# A nanobody against a DUF2218 protein

Our target was a DUF2218 domain-containing protein from Rhizobiaceae, possibly just one domain of it. The site lay across its strands, including L7, L9, Y47, K49, H56, R58 and F95 in the sequence below, and extended into neighbouring loops.

The target sequence: MREGATLFLTENGGKYLLQLCKHFAHKIAVEQVDDCAELRFSCGTGYLKSAPDGLHIRVVSADDADLAKTKHVIEGHLLRFAFRENAGPLHWTDF

The starting nanobody: EVQLVESGGGLVQPGGSLRLSCAASGYTFSLFSMGWYRQAPGKGREFVAAIDVDGQTRYADSVKGRFTISRDNSKNTVYLQMNSLRAEDTAVYYCAAVSVVNLGDEYWGQGTQVTVSS

Computed backbone of the complex, before any changes:
């Protein structure tokens, strides 16, 4: 299994967590409890947590190719939802 | 054991400056997002500034242009330079560390008082 993690610094982490869950709820398996969420894509699973500093994201996939796809789908939607923040690409740390 | 120790608070006149420091121990500092939060009497805790593992920063609108967060990974320390201080900046300032790899690992200091008064 391959894993990566990132943080999107924002005051709106809770808002974006909910927007991601709502967007994907009729497309994939989504579980949301309190300030945490799990998004189960065919290419991998995203684990989200809203924290005081922003939205923390961890992704787990079978291999590097699927890990990149999982990062791309989550990051792409997040940055579109957060367009007003004019954020650049997220920095991912792989394990 | 993870520990965060703030210092640098005090009494300062409006328009003055203070530099807060937060020394961290007991964990791999480079894997944590670091931040400053504040709480005035009778109010909720408020985000001030954060700096992530790659040095990207974010500030509350109320402090942009006046406050600067920085980190020195070789000293396991995060700083908050506070310039042009105003009465509304009076609060207890807390340092926080949030793991970017272990979701739910969140640590807080005990706080340092900043008072802006003429």
């Amino acid at each position: 299994m391959r894993e990566g993690a990132t943080l999107f610094l924002t005051e709106n982490g809770g808002k974006y967590l909910l927007q991601l869950c709502k967007h994907f709820a009729h497309k994939i398996a989504v579980e949301q409890v309190d300030d945490c969420a799990e998004l189960r894509f065919s290419c991998g699973t995203g684990y989200l947590k809203s924290a005081p500093d922003g939205l923390h994201i961890r992704v787990v996939s079978a291999d590097d190719a699927d890990l990149a796809k999982t990062k791309h789908v989550i990051e792409g939607h997040l940055l579109r939802f957060a367009f007003r923040e004019n954020a650049g690409p997220l920095h991912w740390t792989d394990f | 054991e993870v520990q965060l120790v703030e210092s640098g608070g005090g009494l300062v006149q409006p328009g003055g400056s203070l530099r807060l420091s937060c020394a961290a121990s007991g964990y791999t500092f480079s894997l944590f997002s670091m931040g400053w939060y504040r709480q005035a009497p009778g109010k909720g805790r408020e985000f001030v500034a954060a700096i992530d593992v790659d040095g990207q920063t974010r500030y509350a609108d109320s402090v942009k242009g006046r406050f600067t967060i920085s980190r020195d990974n070789s000293k396991n320390t995060v700083y908050l330079q506070m310039n042009s201080l105003r009465a509304e900046d009076t609060a207890v300032y807390y340092c926080a560390a949030v793991s970017v790899v272990n979701l739910g690992d969140e640590y807080w200091g005990q706080g340092t008082q900043v008072t802006v008064s003429s």

Numbering runs sequentially along each chain, without an antibody scheme. All structures were computed, and each change's effect was inferred from a prediction, never measured. Every round altered the parent sequence, meaning the best design up to that point.

## CDR3 and the strand surface

We began with L to I at position 103, which reduced predicted binding. The binder's leucine had rested against the target's Y47, K49, H56 and R58, and with isoleucine the complex could not be modelled reliably. Both side chains are hydrophobic, so shape probably mattered: isoleucine branches closer to the backbone.

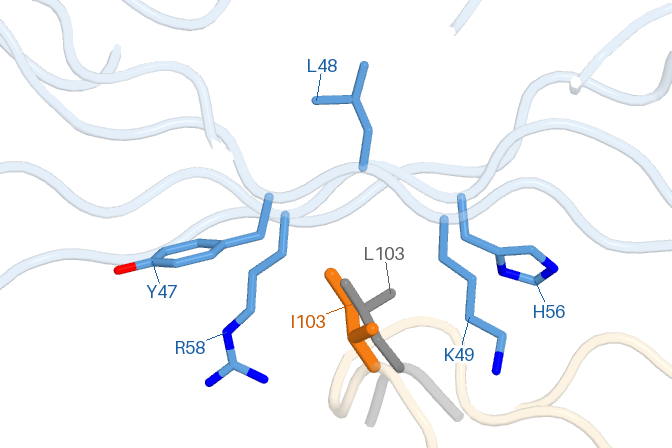
L to I at position 103 near target Y47, K49, H56 and R58, with the old side chain gray, the new one orange and target residues blue. In every panel, a dashed line is a polar contact in that particular model; the text follows the consensus of the predictions, so the two can differ.

Next came L to D at position 103, and what we got was a decline in predicted binding. Aspartate might seem a natural partner for the target's K49 and R58, but no dependable pose emerged. Leucine had probably been using the nonpolar stretches of those long side chains.

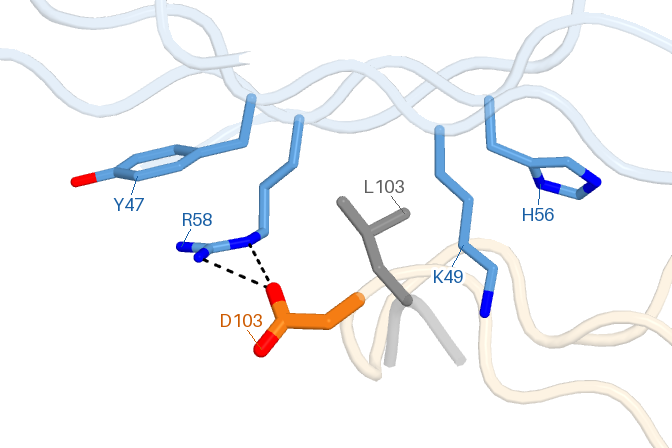
L to D at position 103, with target Y47, K49, H56 and R58.

With L to K at position 103, the nanobody was expected to bind less readily. Its placement was again uncertain. Lysine would bring positive charge toward the target's K49 and R58, and it lacks leucine's branched, hydrophobic tip. The parent sequence kept its leucine.

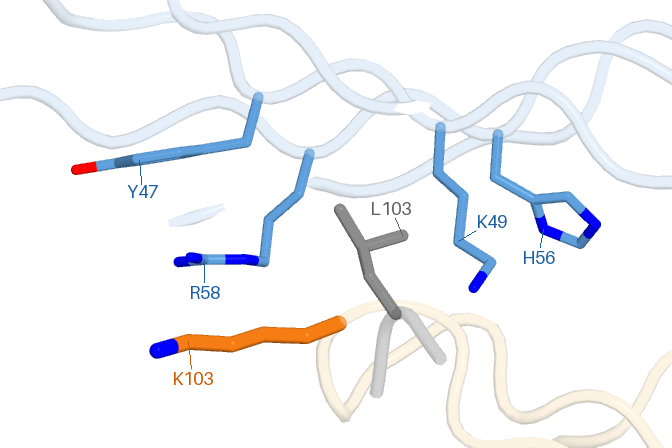
L to K at position 103, with target Y47, K49, H56 and R58.

In this binder, S to D at position 99 lowered predicted binding. The serine had hydrogen-bonded to the target's H56 through its backbone, which aspartate could also do in principle. The variant had no trustworthy pose, and the contacts did not explain the loss.

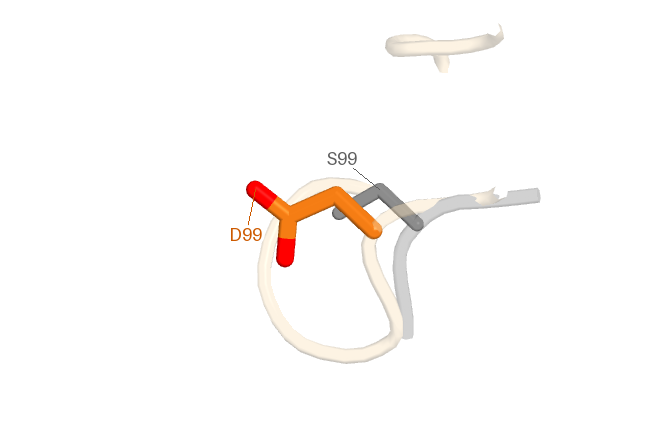
S to D at position 99, with no target residue close enough to be drawn.

One residue back, V to Y at position 98 brought a drop in predicted binding. Valine had nestled against the target's D53 and H56, whereas the tyrosine variant could not be placed with confidence. A large ring may have needed more room than this spot offered.

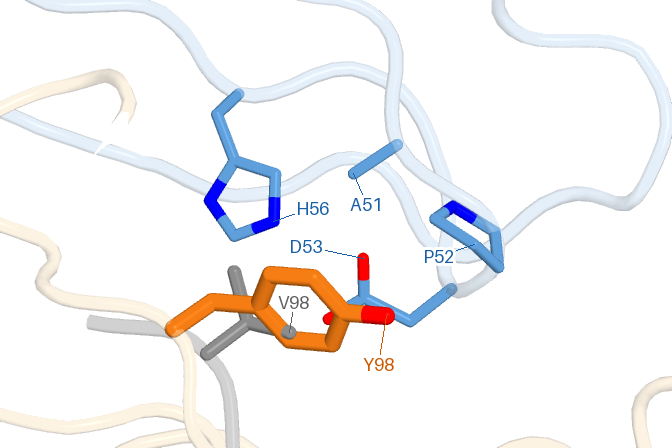
V to Y at position 98, with target A51, P52, D53 and H56.

## CDR2 beside the target's L9

After D to E at position 52, the nanobody was predicted to bind far less readily. The binder's aspartate had touched the target's L9, and glutamate left the docking unresolved. Since the charge was unchanged, extending an acidic group farther toward this hydrophobic residue may have been the difficulty.

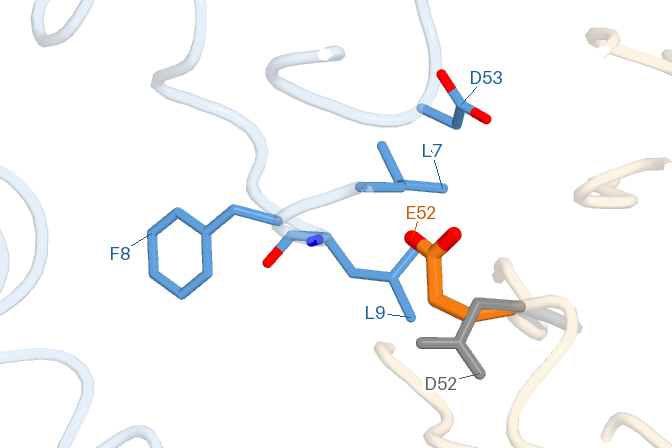
D to E at position 52, laid onto the parent sequence's pose, with target L7, F8, L9 and D53.

## CDR3 near the target's K49 and F95

Changing G to Q at position 104 reduced computed binding. Glycine had only grazed the target's K49, and glutamine gave no reliable complex. Such a light contact explained little, but glycine allows backbone angles that other residues resist, and the loop may have needed them.

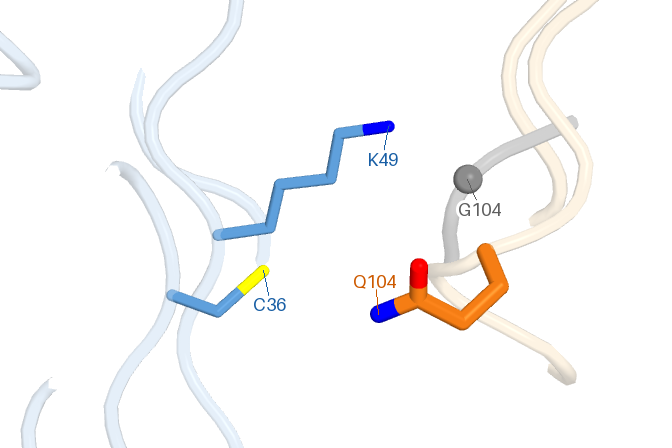
G to Q at position 104, with target C36 and K49.

Then we had G to I at position 104, and the result was a steep decline in predicted binding. No credible pose replaced the one in which glycine brushed the target's K49. Isoleucine restricts the backbone more than glutamine does, which would fit a need for flexibility.

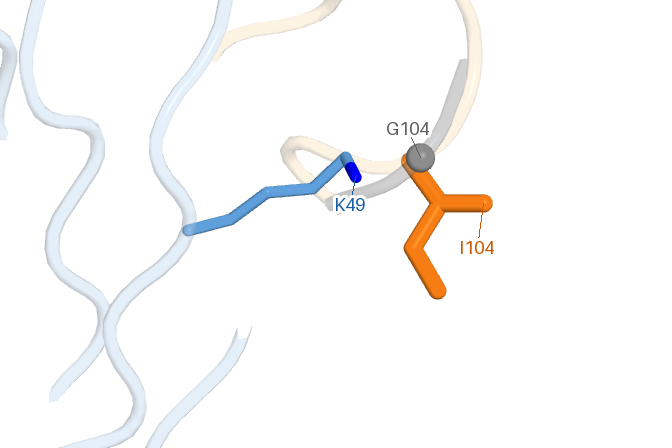
G to I at position 104, laid onto the parent sequence's pose, with target K49.

With V to P at position 101, the binder was expected to engage less readily. Valine had leaned on the target's F95 and made a backbone hydrogen bond to the target's R58. The proline complex was uncertain, but proline stiffens a loop and has no amide hydrogen to donate, and either could have mattered.

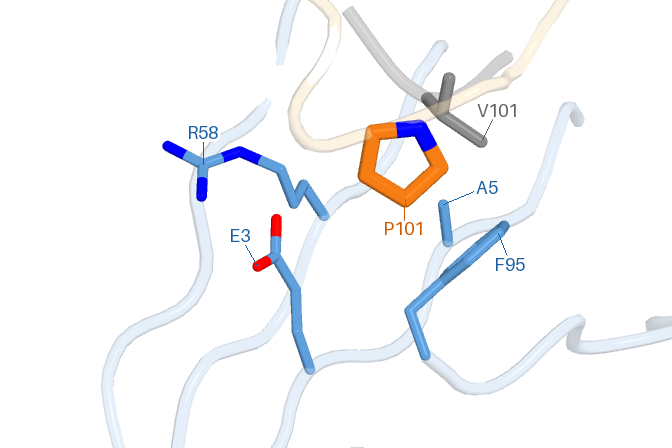
V to P at position 101, with target E3, A5, R58 and F95.

## CDR2 and the target's L7–L9 stretch

In this binder, D to K at position 52 boosted predicted binding. Where aspartate had met only the target's L9, lysine lay along L7 and L9 and hydrogen-bonded to the backbone of L7. Its hydrocarbon stem and terminal amine plausibly suited those leucines and a backbone carbonyl, something neither acidic residue could offer.

Other contacts shifted too. The binder's R58 gained hydrogen bonds to the target backbone at P52 and D53, while the binder's D61 came near the like-charged target E11. Binder D54 left target H91, and binder V101 lost its backbone bond to target R58. The lysine joined the parent sequence.

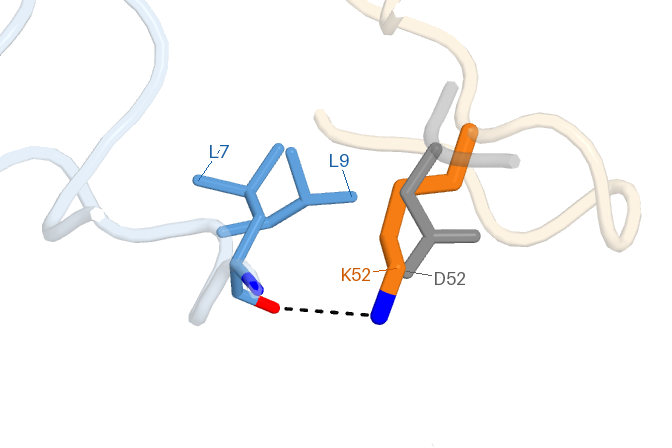
D to K at position 52, with target L7 and L9.

## CDR3 beside the target's A5 and F95

On that background, V to F at position 101 produced a sharp fall in predicted binding. Valine had still been touching the target's F95, and you might imagine two aromatic rings pairing well. The model could not settle on a pose, however, perhaps because phenylalanine was too bulky.

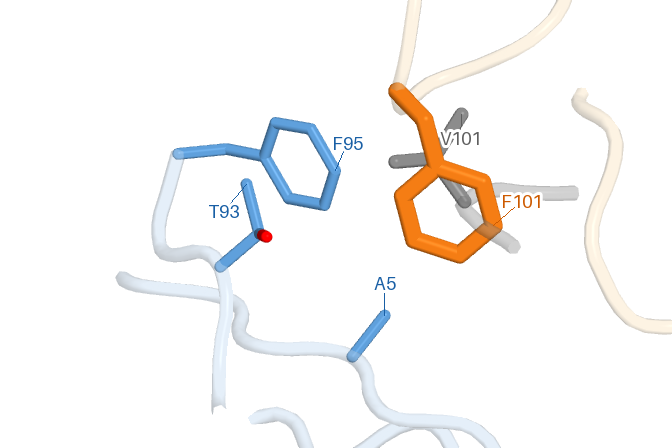
V to F at position 101, with target A5, T93 and F95.

With V to I at position 100, the nanobody was predicted to bind more readily. In the parent sequence, valine had sat against the target's A5 and T6. Isoleucine touched these only lightly, but also brushed L7, H56 and T93. Binder V101 recovered its backbone bond to target R58, while binder L103 lost a contact with target L48. The extra carbon may have helped seat the loop, and this change was carried forward.

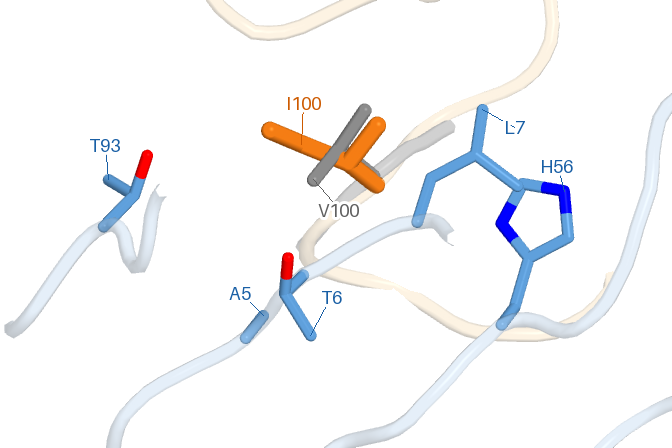
V to I at position 100, with target A5, T6, L7, H56 and T93.

Repeated alongside that isoleucine, V to F at position 101 greatly reduced predicted binding. This time valine had held both its contact with target F95 and its backbone bond to target R58. Phenylalanine again yielded no reliable arrangement, strengthening the inference that space was limited.

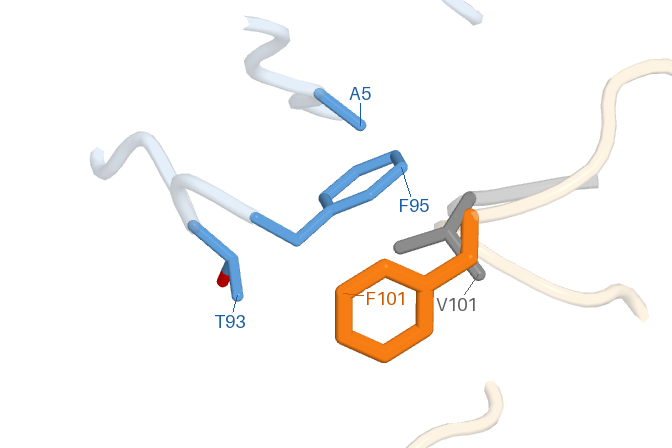
V to F at position 101, with target A5, T93 and F95.

## CDR3 around the target's H56

The next round made G to N at position 104, and what followed was a decline in predicted binding. Asparagine skimmed the target's K49 much as glycine had, but the binder lost V101's backbone bond and L103's contact with target R58. As with glutamine and isoleucine, adding a side chain may have disturbed the loop's shape.

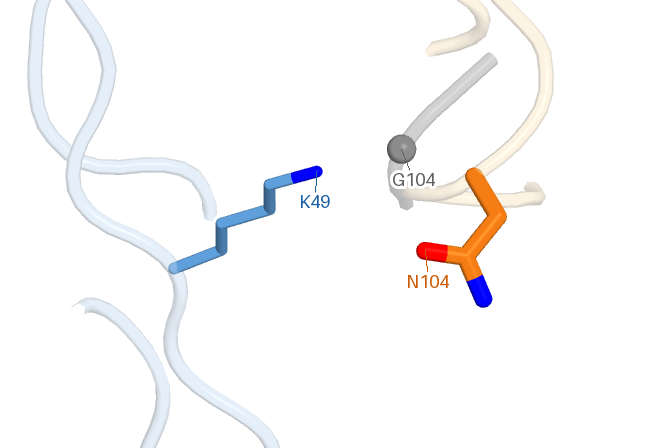
G to N at position 104, with target K49.

After V to T at position 98, the binder was expected to engage more readily. Valine had rested on the target's H56, while threonine hydrogen-bonded to the target's D53. Binder S33 gave up its own bond to D53, and binder L103 gained contact with target I57. Unlike tyrosine, threonine supplies a hydroxyl at roughly valine's size, which probably suited this spot. It entered the parent sequence.

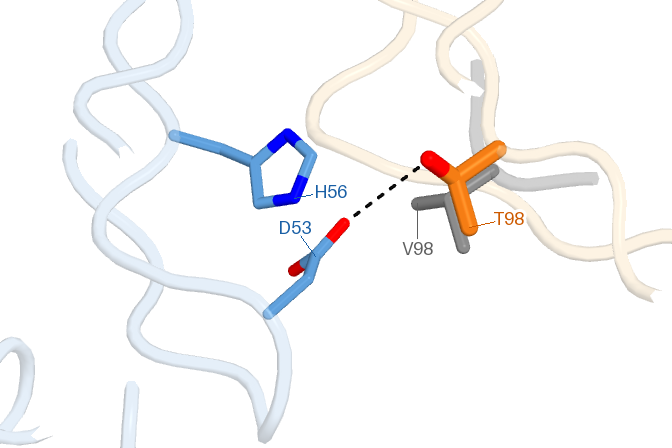
V to T at position 98, with target D53 and H56.

## CDR2 and the target's loops

Changing R to Q at position 58 of the binder sharply reduced predicted binding. Arginine had contacted the target's L9, T10, E11 and D53, with hydrogen bonds to the backbone of T10, P52 and D53. Glutamine left the pose undetermined. Shorter and uncharged, it presumably could not bridge those acidic loops, so arginine stayed.

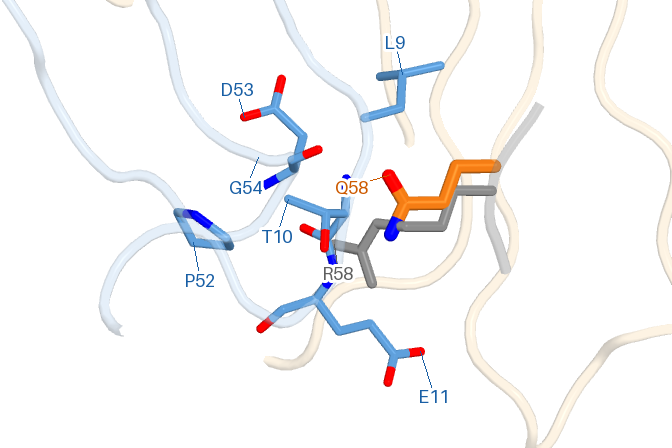
R to Q at binder position 58, with target L9, T10, E11, P52, D53 and G54.

## The whole interface

The best design combined D to K at position 52, V to I at position 100 and V to T at position 98. Its predicted binding was far better than the starting nanobody's, though the modelled interface was only moderately confident.

Its sequence: EVQLVESGGGLVQPGGSLRLSCAASGYTFSLFSMGWYRQAPGKGREFVAAIKVDGQTRYADSVKGRFTISRDNSKNTVYLQMNSLRAEDTAVYYCAATSIVNLGDEYWGQGTQVTVSS

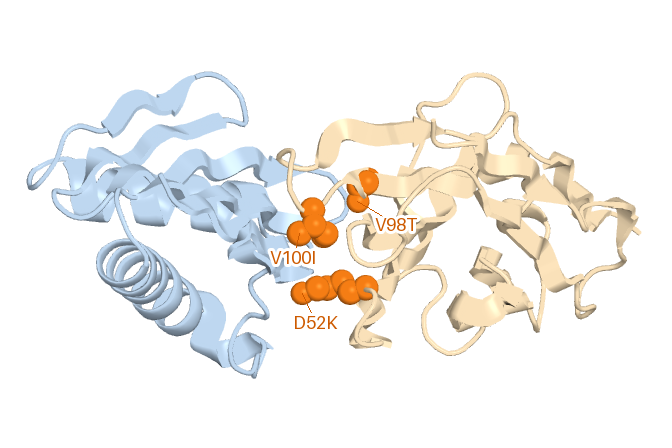
The whole final complex, with the target pale blue, the binder pale orange and side chains that differ from the start as orange spheres.

So what did this target want? In CDR2, the predictions favored long, positively charged side chains: lysine at 52 to reach the target's L7 backbone, and arginine at 58 to span its loops. They disfavored acidic residues at 52 and glutamine at 58.

In CDR3, they favored a small hydroxyl-bearing residue at 98 for the target's D53, and closely fitted aliphatic residues beyond it: isoleucine at 100 over the target's A5 to L7, valine at 101 beside its F95, and leucine at 103 among its Y47, K49, H56, I57 and R58. Glycine was preferred at 104, where its backbone ended up hydrogen-bonded to target H56. The binder's framework Y37 and F47 also met target P52, though neither was varied.

The predictions argued against tyrosine at 98, aspartate at 99, proline or phenylalanine at 101, charge or early branching at 103, and every side chain tried at 104.